The target is an ADP-ribose pyrophosphatase from Bacillota, and the binder is a 126-residue nanobody, numbered sequentially rather than by an antibody scheme.

Target sequence: MIYEEKTMKSEKIYEGKILSVRVDTVELPDKKYSKREIVEHPGAVAIVAITDEKEIVLVKQFRKATETVLLEIPAGKLEINEHPQDCAIRELKEETGLEAKKIEYILDYYSSPGFANEKVHIFIASELLSGEAELEEDEYIDVVKVNMDEALEMINNGTIKDGKTIIGIFMAYNKLNNNE

Starting nanobody: EVQLLESGGGLVQPGGSLRLSCAASGFTFSSYDMSWVRQAPGKGPEWVSGIDAGGRYTYYADSVQGRFTISRDNSKNTLYLQMNSLRAEDTAVYYCARSILLPDGSGQVLKSILSRGQGTLVTVSS

Structure prediction before any mutation:
Amino acid sequence: MIYEEKTMKSEKIYEGKILSVRVDTVELPDKKYSKREIVEHPGAVAIVAITDEKEIVLVKQFRKATETVLLEIPAGKLEINEHPQDCAIRELKEETGLEAKKIEYILDYYSSPGFANEKVHIFIASELLSGEAELEEDEYIDVVKVNMDEALEMINNGTIKDGKTIIGIFMAYNKLNNNE
Amino acid sequence: EVQLLESGGGLVQPGGSLRLSCAASGFTFSSYDMSWVRQAPGKGPEWVSGIDAGGRYTYYADSVQGRFTISRDNSKNTLYLQMNSLRAEDTAVYYCARSILLPDGSGQVLKSILSRGQGTLVTVSS
């Protein structure tokens, strides 16, 4: 039987630029208590940008948390009071220089609900126009384009390990094949 | 359509050298990592070497480290492999490949081969 855990005490442990951490003391059945370590995050967007040639736009980016270069769809954090679609338009332009005439919301999901409240919003973008990327001072991003079969193979063989990218590619595949 | 045309293979004696070239077309060459893959008779494919899109970083299989040098000229859409100190076990068909290279913090490189050419035969024999 599911049980909603009431917060008895909440303590902020860390406040950073990207995330914060709190520890909640929660009440369990039978007058028991436990602690929940919770990462707070403002949320993110990710964009499956598809060219007229049916290619998916990916980026290569070093991720310090995993100590590796990952292959990902363009993505970024929401700013304060920023709507997810506005964020998606901004981040696509900033990271790749691309602007899209069509952008469509697909889904959202929680990335790691066992300890974090990060919600990721996924969009599909098409009818792309090239422009200049507007990378931040500390961003180093390479843009790569692959067709759908190549993207799916890279998921199957472990080349693509990023969760939002796996989800976005599969959703784009389903949309393109099921709506025709 | 992606096209990769390898050249420069041939017969060479052990200890000799060869330089392979690969002419690329049908894609933005400077936007992709590139690799050399070889296949010896009766064996599966073996990744040999890779180079990132900008030509900044190079990677080598242990079996060729120190003997082979990969390079690229993005202005000519050409990939190269300089093979020195050749050994009989280097005998194989060598393929130019459009690839994705993802280095990790351990010094390993995850490789994905997207497309490859028809290959050029290198035979190392006395």

The target site combines nonpolar residues (V69, L71, V143, V144, M154) with charged ones (K60, E67, D142, K145, E150) on strands and a helix, beside loop residue T159. All structures and outcomes here are computed predictions about the interface, not measurements. Each candidate mutates the current lead, initially the starting nanobody.

## Y32S and D33F

Problem: In the binder's CDR1, Y32 rests on target V144 and hydrogen-bonds to the K145 backbone, while D33 forms a salt bridge with target K60. Is Y32S with D33F an upgrade?

Solution: No, a large predicted downgrade. No reliable pose emerges, and we cannot apportion blame between the mutations.

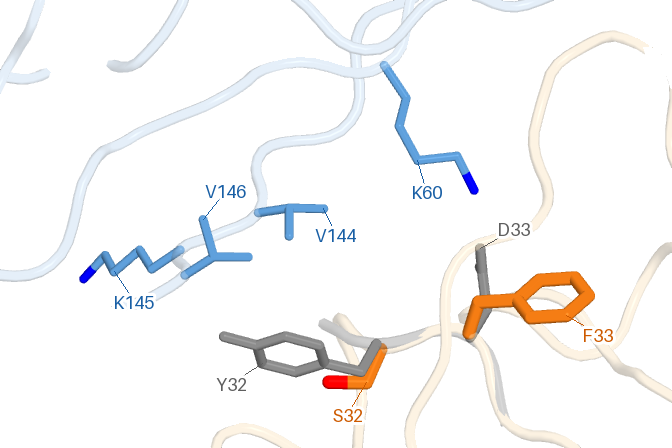
Y32S and D33F are overlaid on the earlier pose near target K60, V144, K145 and V146, with old side chains gray, new ones orange and target residues blue. Here and below, any dashes link polar atoms that lie close in one sampled model; the discussion ignores those that don't recur across predictions.

## S31Y

Problem: Binder S31 only grazes target V143 and V144. Does S31Y help or hurt?

Solution: It hurts predicted binding. The pose is uncertain; perhaps tyrosine fits poorly beside the binder's Y32.

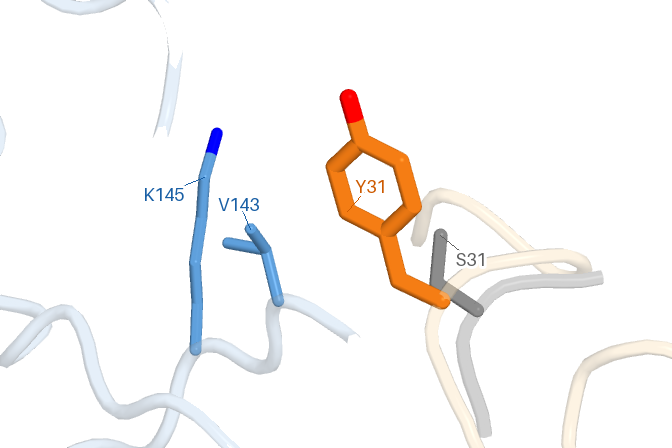
S31Y is shown with target V143 and K145.

## S31A and R98L

Problem: Binder S31 makes little contact, whereas R98 in CDR3 forms a salt bridge with target E150. Does the S31A, R98L candidate gain or lose affinity?

Solution: It loses much of its predicted affinity and lacks a convincing pose. We may suspect the missing bridge, though neither mutation is isolated.

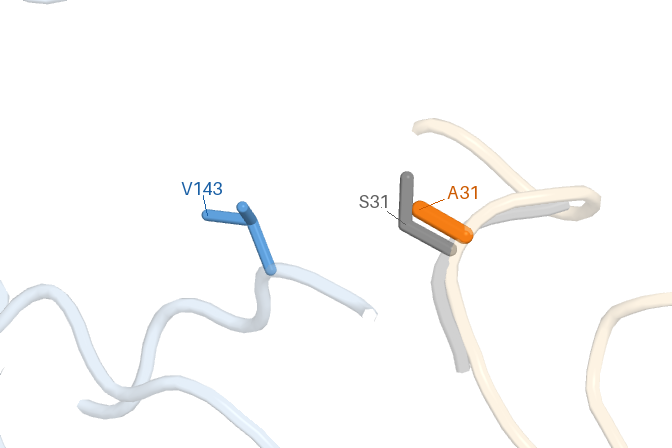
S31A is shown with target V143.

## D33G

Problem: Binder D33 pairs with target K60. We need a candidate at least as good as the current lead. Does D33G clear that bar?

Solution: No, it is predicted to fall far short. No dependable pose appears; glycine removes the charge and may loosen the loop.

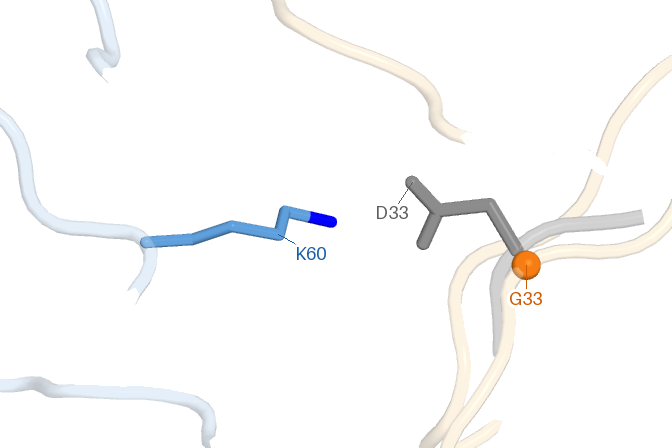
D33G is shown with target K60.

## D104N

Problem: Binder D104 in CDR3 lies against target T68. Is complex formation favored or disfavored by D104N?

Solution: Neither; predicted formation is essentially unaffected, and the current lead stays. The similarly sized asparagine keeps the contact, suggesting that this charge is dispensable.

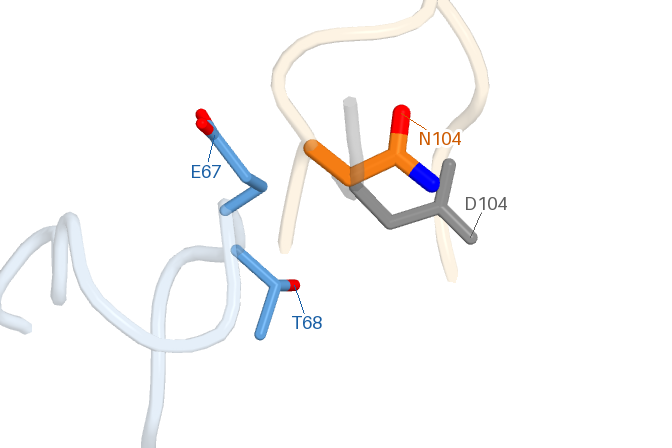
D104N is shown with target E67 and T68.

## R98N

Problem: Consider R98N, replacing the arginine that pairs with target E150. Does it raise, lower or preserve binding?

Solution: It sharply lowers predicted binding, leaving no trustworthy pose. Short, neutral asparagine presumably cannot replace a long, positive side chain.

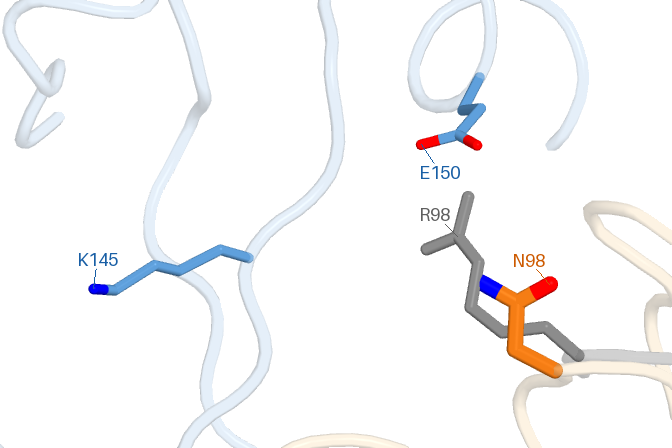
R98N is shown with target K145 and E150.

## R98Y

Problem: Again we start from binder R98 bridging to target E150. Is R98Y an upgrade?

Solution: No, a steep computed downgrade, with the pose unresolved. Bulk apparently cannot substitute for charge.

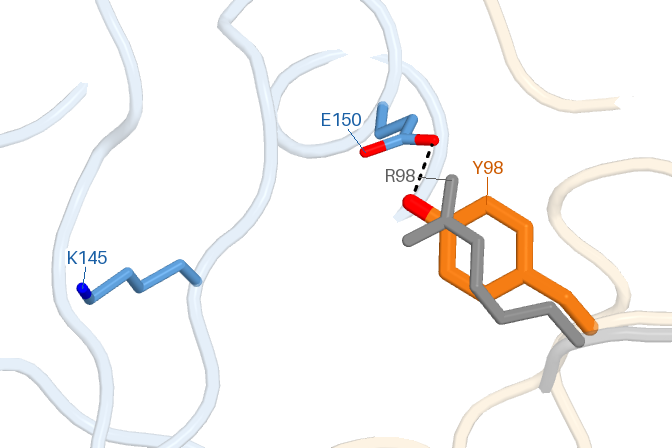
R98Y is shown with target K145 and E150.

## L110M and S112V

Problem: In CDR3, L110 touches target T159, and S112 sits against target M154 and T159. Does L110M with S112V help or hurt?

Solution: It hurts modelled binding. Branched valine might crowd the site, but without a reliable pose, this pair alone cannot tell us.

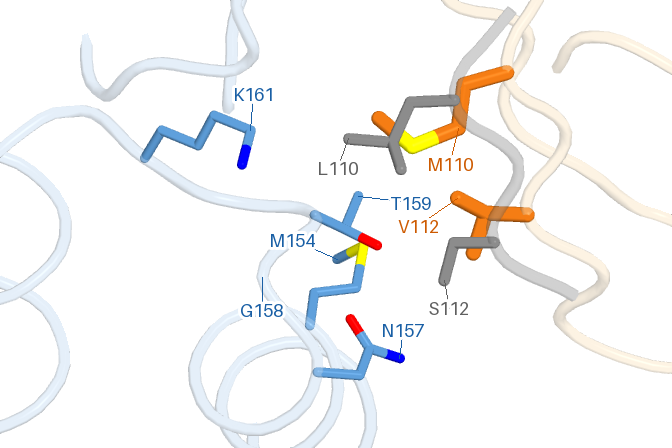
S112V and L110M are shown with target M154, N157, G158, T159 and K161.

## S31T

Problem: Binder S31 brushes target V143 and V144. Tell me whether S31T gains or loses affinity.

Solution: Neither; predicted affinity is about unchanged, and serine stays. Threonine makes the same faint contacts, so its extra methyl seems to add little.

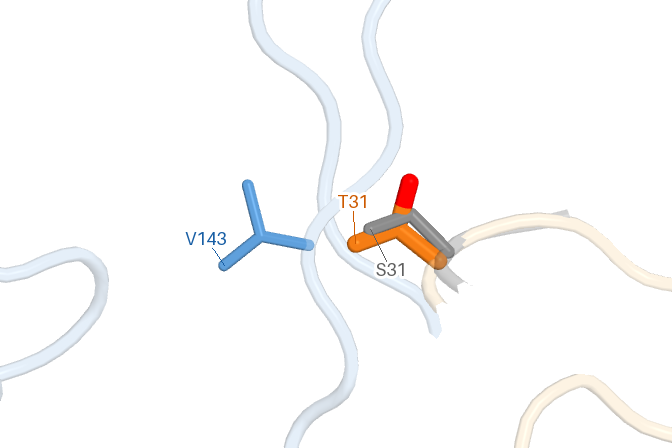
S31T is shown with target V143.

## Y32E

Problem: Binder Y32 contacts target V144 and the K145 backbone. Does Y32E at least equal the current lead?

Solution: Yes, it roughly matches it in prediction, without replacing it. Glutamate merely skims target K145, suggesting that the ring's contacts bring little net benefit.

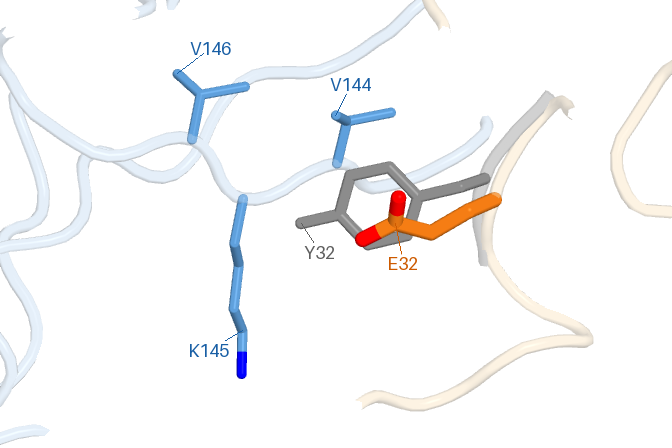
Y32E is shown with target V144, K145 and V146.

## G105S

Problem: Binder G105 in CDR3 shares a backbone hydrogen bond with target E67. Is complex formation favored or disfavored by G105S?

Solution: Favored, as modelled, and this candidate becomes the current lead. Serine keeps that bond, nestles against target E67 and adds hydrogen bonds to its backbone and side chain. The small hydroxyl probably helps fasten the loop to this polar patch.

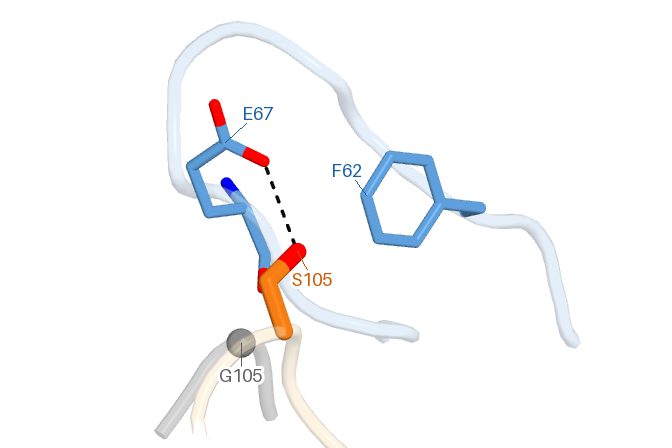
G105S is shown with target F62 and E67.

## L110M

Problem: Consider L110M alone, where the binder's leucine meets target T159. Does it raise, lower or preserve binding?

Solution: It preserves predicted binding and is not carried forward. Methionine touches target T159 and also K161, without evident benefit. That points toward S112V in the earlier pair, although the current lead has since changed.

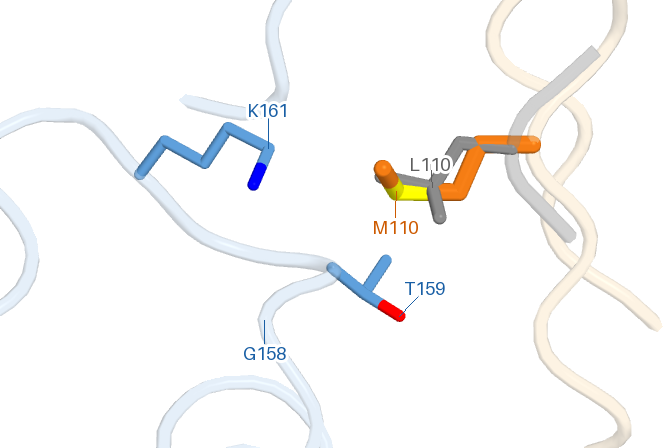
L110M is shown with target G158, T159 and K161.

## D104Q

Problem: Binder D104 rests on target T68. Is D104Q an upgrade?

Solution: No, a severe predicted downgrade, with no credible pose. Since asparagine is tolerated in the starting design, glutamine's extra length is a likelier cause than lost charge.

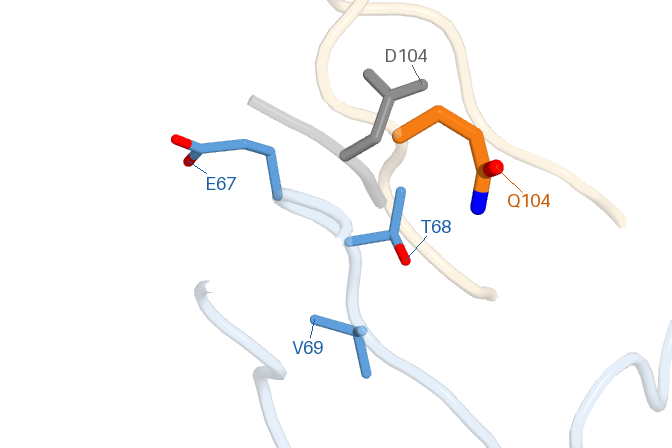
D104Q is shown with target E67, T68 and V69.

## R98Y and D104L

Problem: Binder R98 pairs with target E150, and binder D104 touches target T68. Does R98Y with D104L help or hurt?

Solution: It hurts predicted binding badly, and the pose is uncertain. R98Y alone is already damaging, so we learn little about leucine.

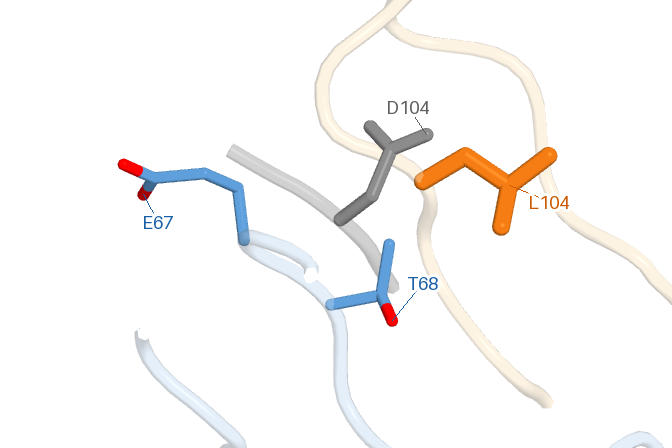
D104L is shown with target E67 and T68.

## S31Y and Y32I

Problem: Binder S31 grazes target V143, while Y32 engages target V144 and the K145 backbone. Tell me whether S31Y with Y32I gains or loses affinity.

Solution: It gains greatly in predicted affinity and becomes the current lead, retaining G105S. Binder Y31 lies across target V143, V144 and K145, with a backbone-to-backbone hydrogen bond to K145, while I32 makes only glancing contact. Elsewhere, binder I100 picks up packing against target M154, binder L102 loses packing against target V69 and T159, and binder P103 loses its hydrogen bond to target T68.

Recall that S31Y alone harms the starting design. A smaller neighbor may let the ring reach the valines, but Y32I is never tested alone, and G105S is also present.

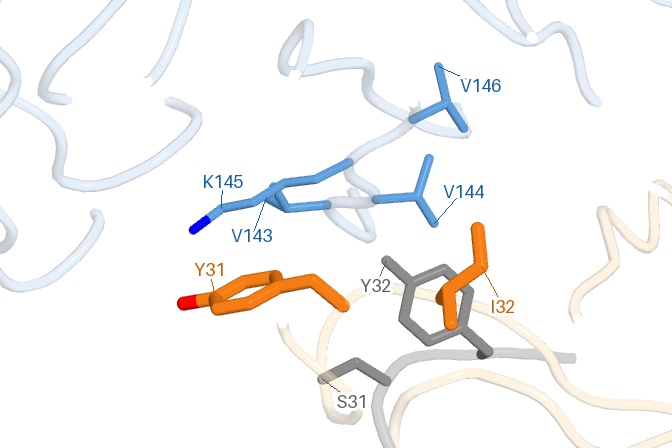
S31Y and Y32I are shown with target V143, V144, K145 and V146.

## D33N

Problem: Binder D33 still bridges to target K60. We need to match the current lead or beat it. Does D33N clear that bar?

Solution: No, it falls far short in the predictions. Asparagine hydrogen-bonds to target K60 and D142, but neutral bonds apparently cannot replace the salt bridge.

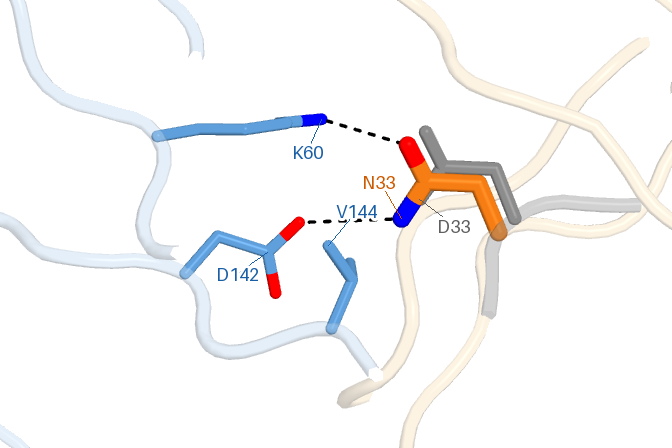
D33N is shown with target K60, D142 and V144.

## Y31S and I100V

Problem: Binder Y31 covers target V143 through K145 and bonds to the K145 backbone; I100 in CDR3 presses against target L71, V144 and M154. Is complex formation favored or disfavored by Y31S with I100V?

Solution: Disfavored, as computed, so the current lead stands. Serine retains the target K145 contacts but loses V143 and V144, while valine keeps target L71 and M154 but loses V144. Reduced nonpolar packing is the likely cost, though each mutation's share is unknown.

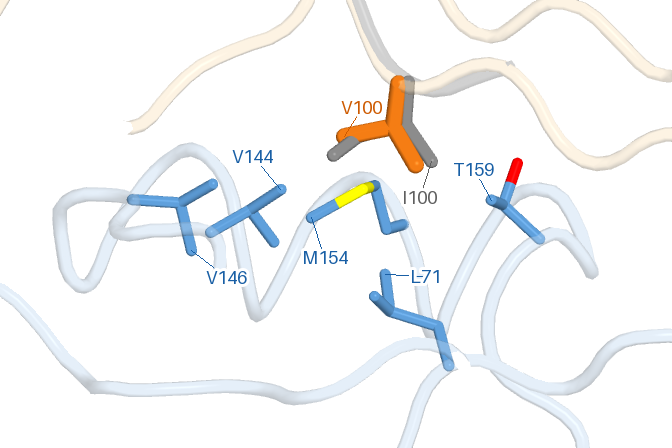
I100V is shown with target L71, V144, V146, M154 and T159.

## What the target wants

The best design carries S31Y, Y32I and G105S. It is predicted to bind far better than the start, with moderate confidence in its modelled interface.

Final sequence: EVQLLESGGGLVQPGGSLRLSCAASGFTFSYIDMSWVRQAPGKGPEWVSGIDAGGRYTYYADSVQGRFTISRDNSKNTLYLQMNSLRAEDTAVYYCARSILLPDSSGQVLKSILSRGQGTLVTVSS

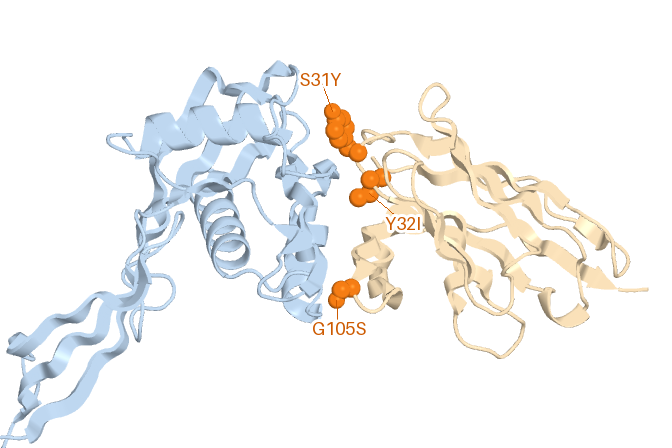
The final complex shows the target in pale blue and the binder in pale orange, with the S31Y, Y32I and G105S side chains as orange spheres.

The predictions favor complementary charges: binder D33 opposite target K60, and binder R98 opposite target E150. They also favor nonpolar coverage, with binder Y31, accompanied by I32, over the target's V143 to K145 strand, and binder I100 against target L71, V144 and M154. Binder L102, P103 and L114 add packing but are untested.

Small polar side chains appear to suit binder position 105 and, less certainly, 112. Serine at 105 improves predicted binding when introduced, although its bonds to target E67 are not among the final model's main contacts. Binder S112 hydrogen-bonds to target T159 in that model.

The predictions argue against neutralizing binder D33 or R98, placing glutamine at 104, adding Y31 while Y32 remains, or shrinking positions 31 and 100 together.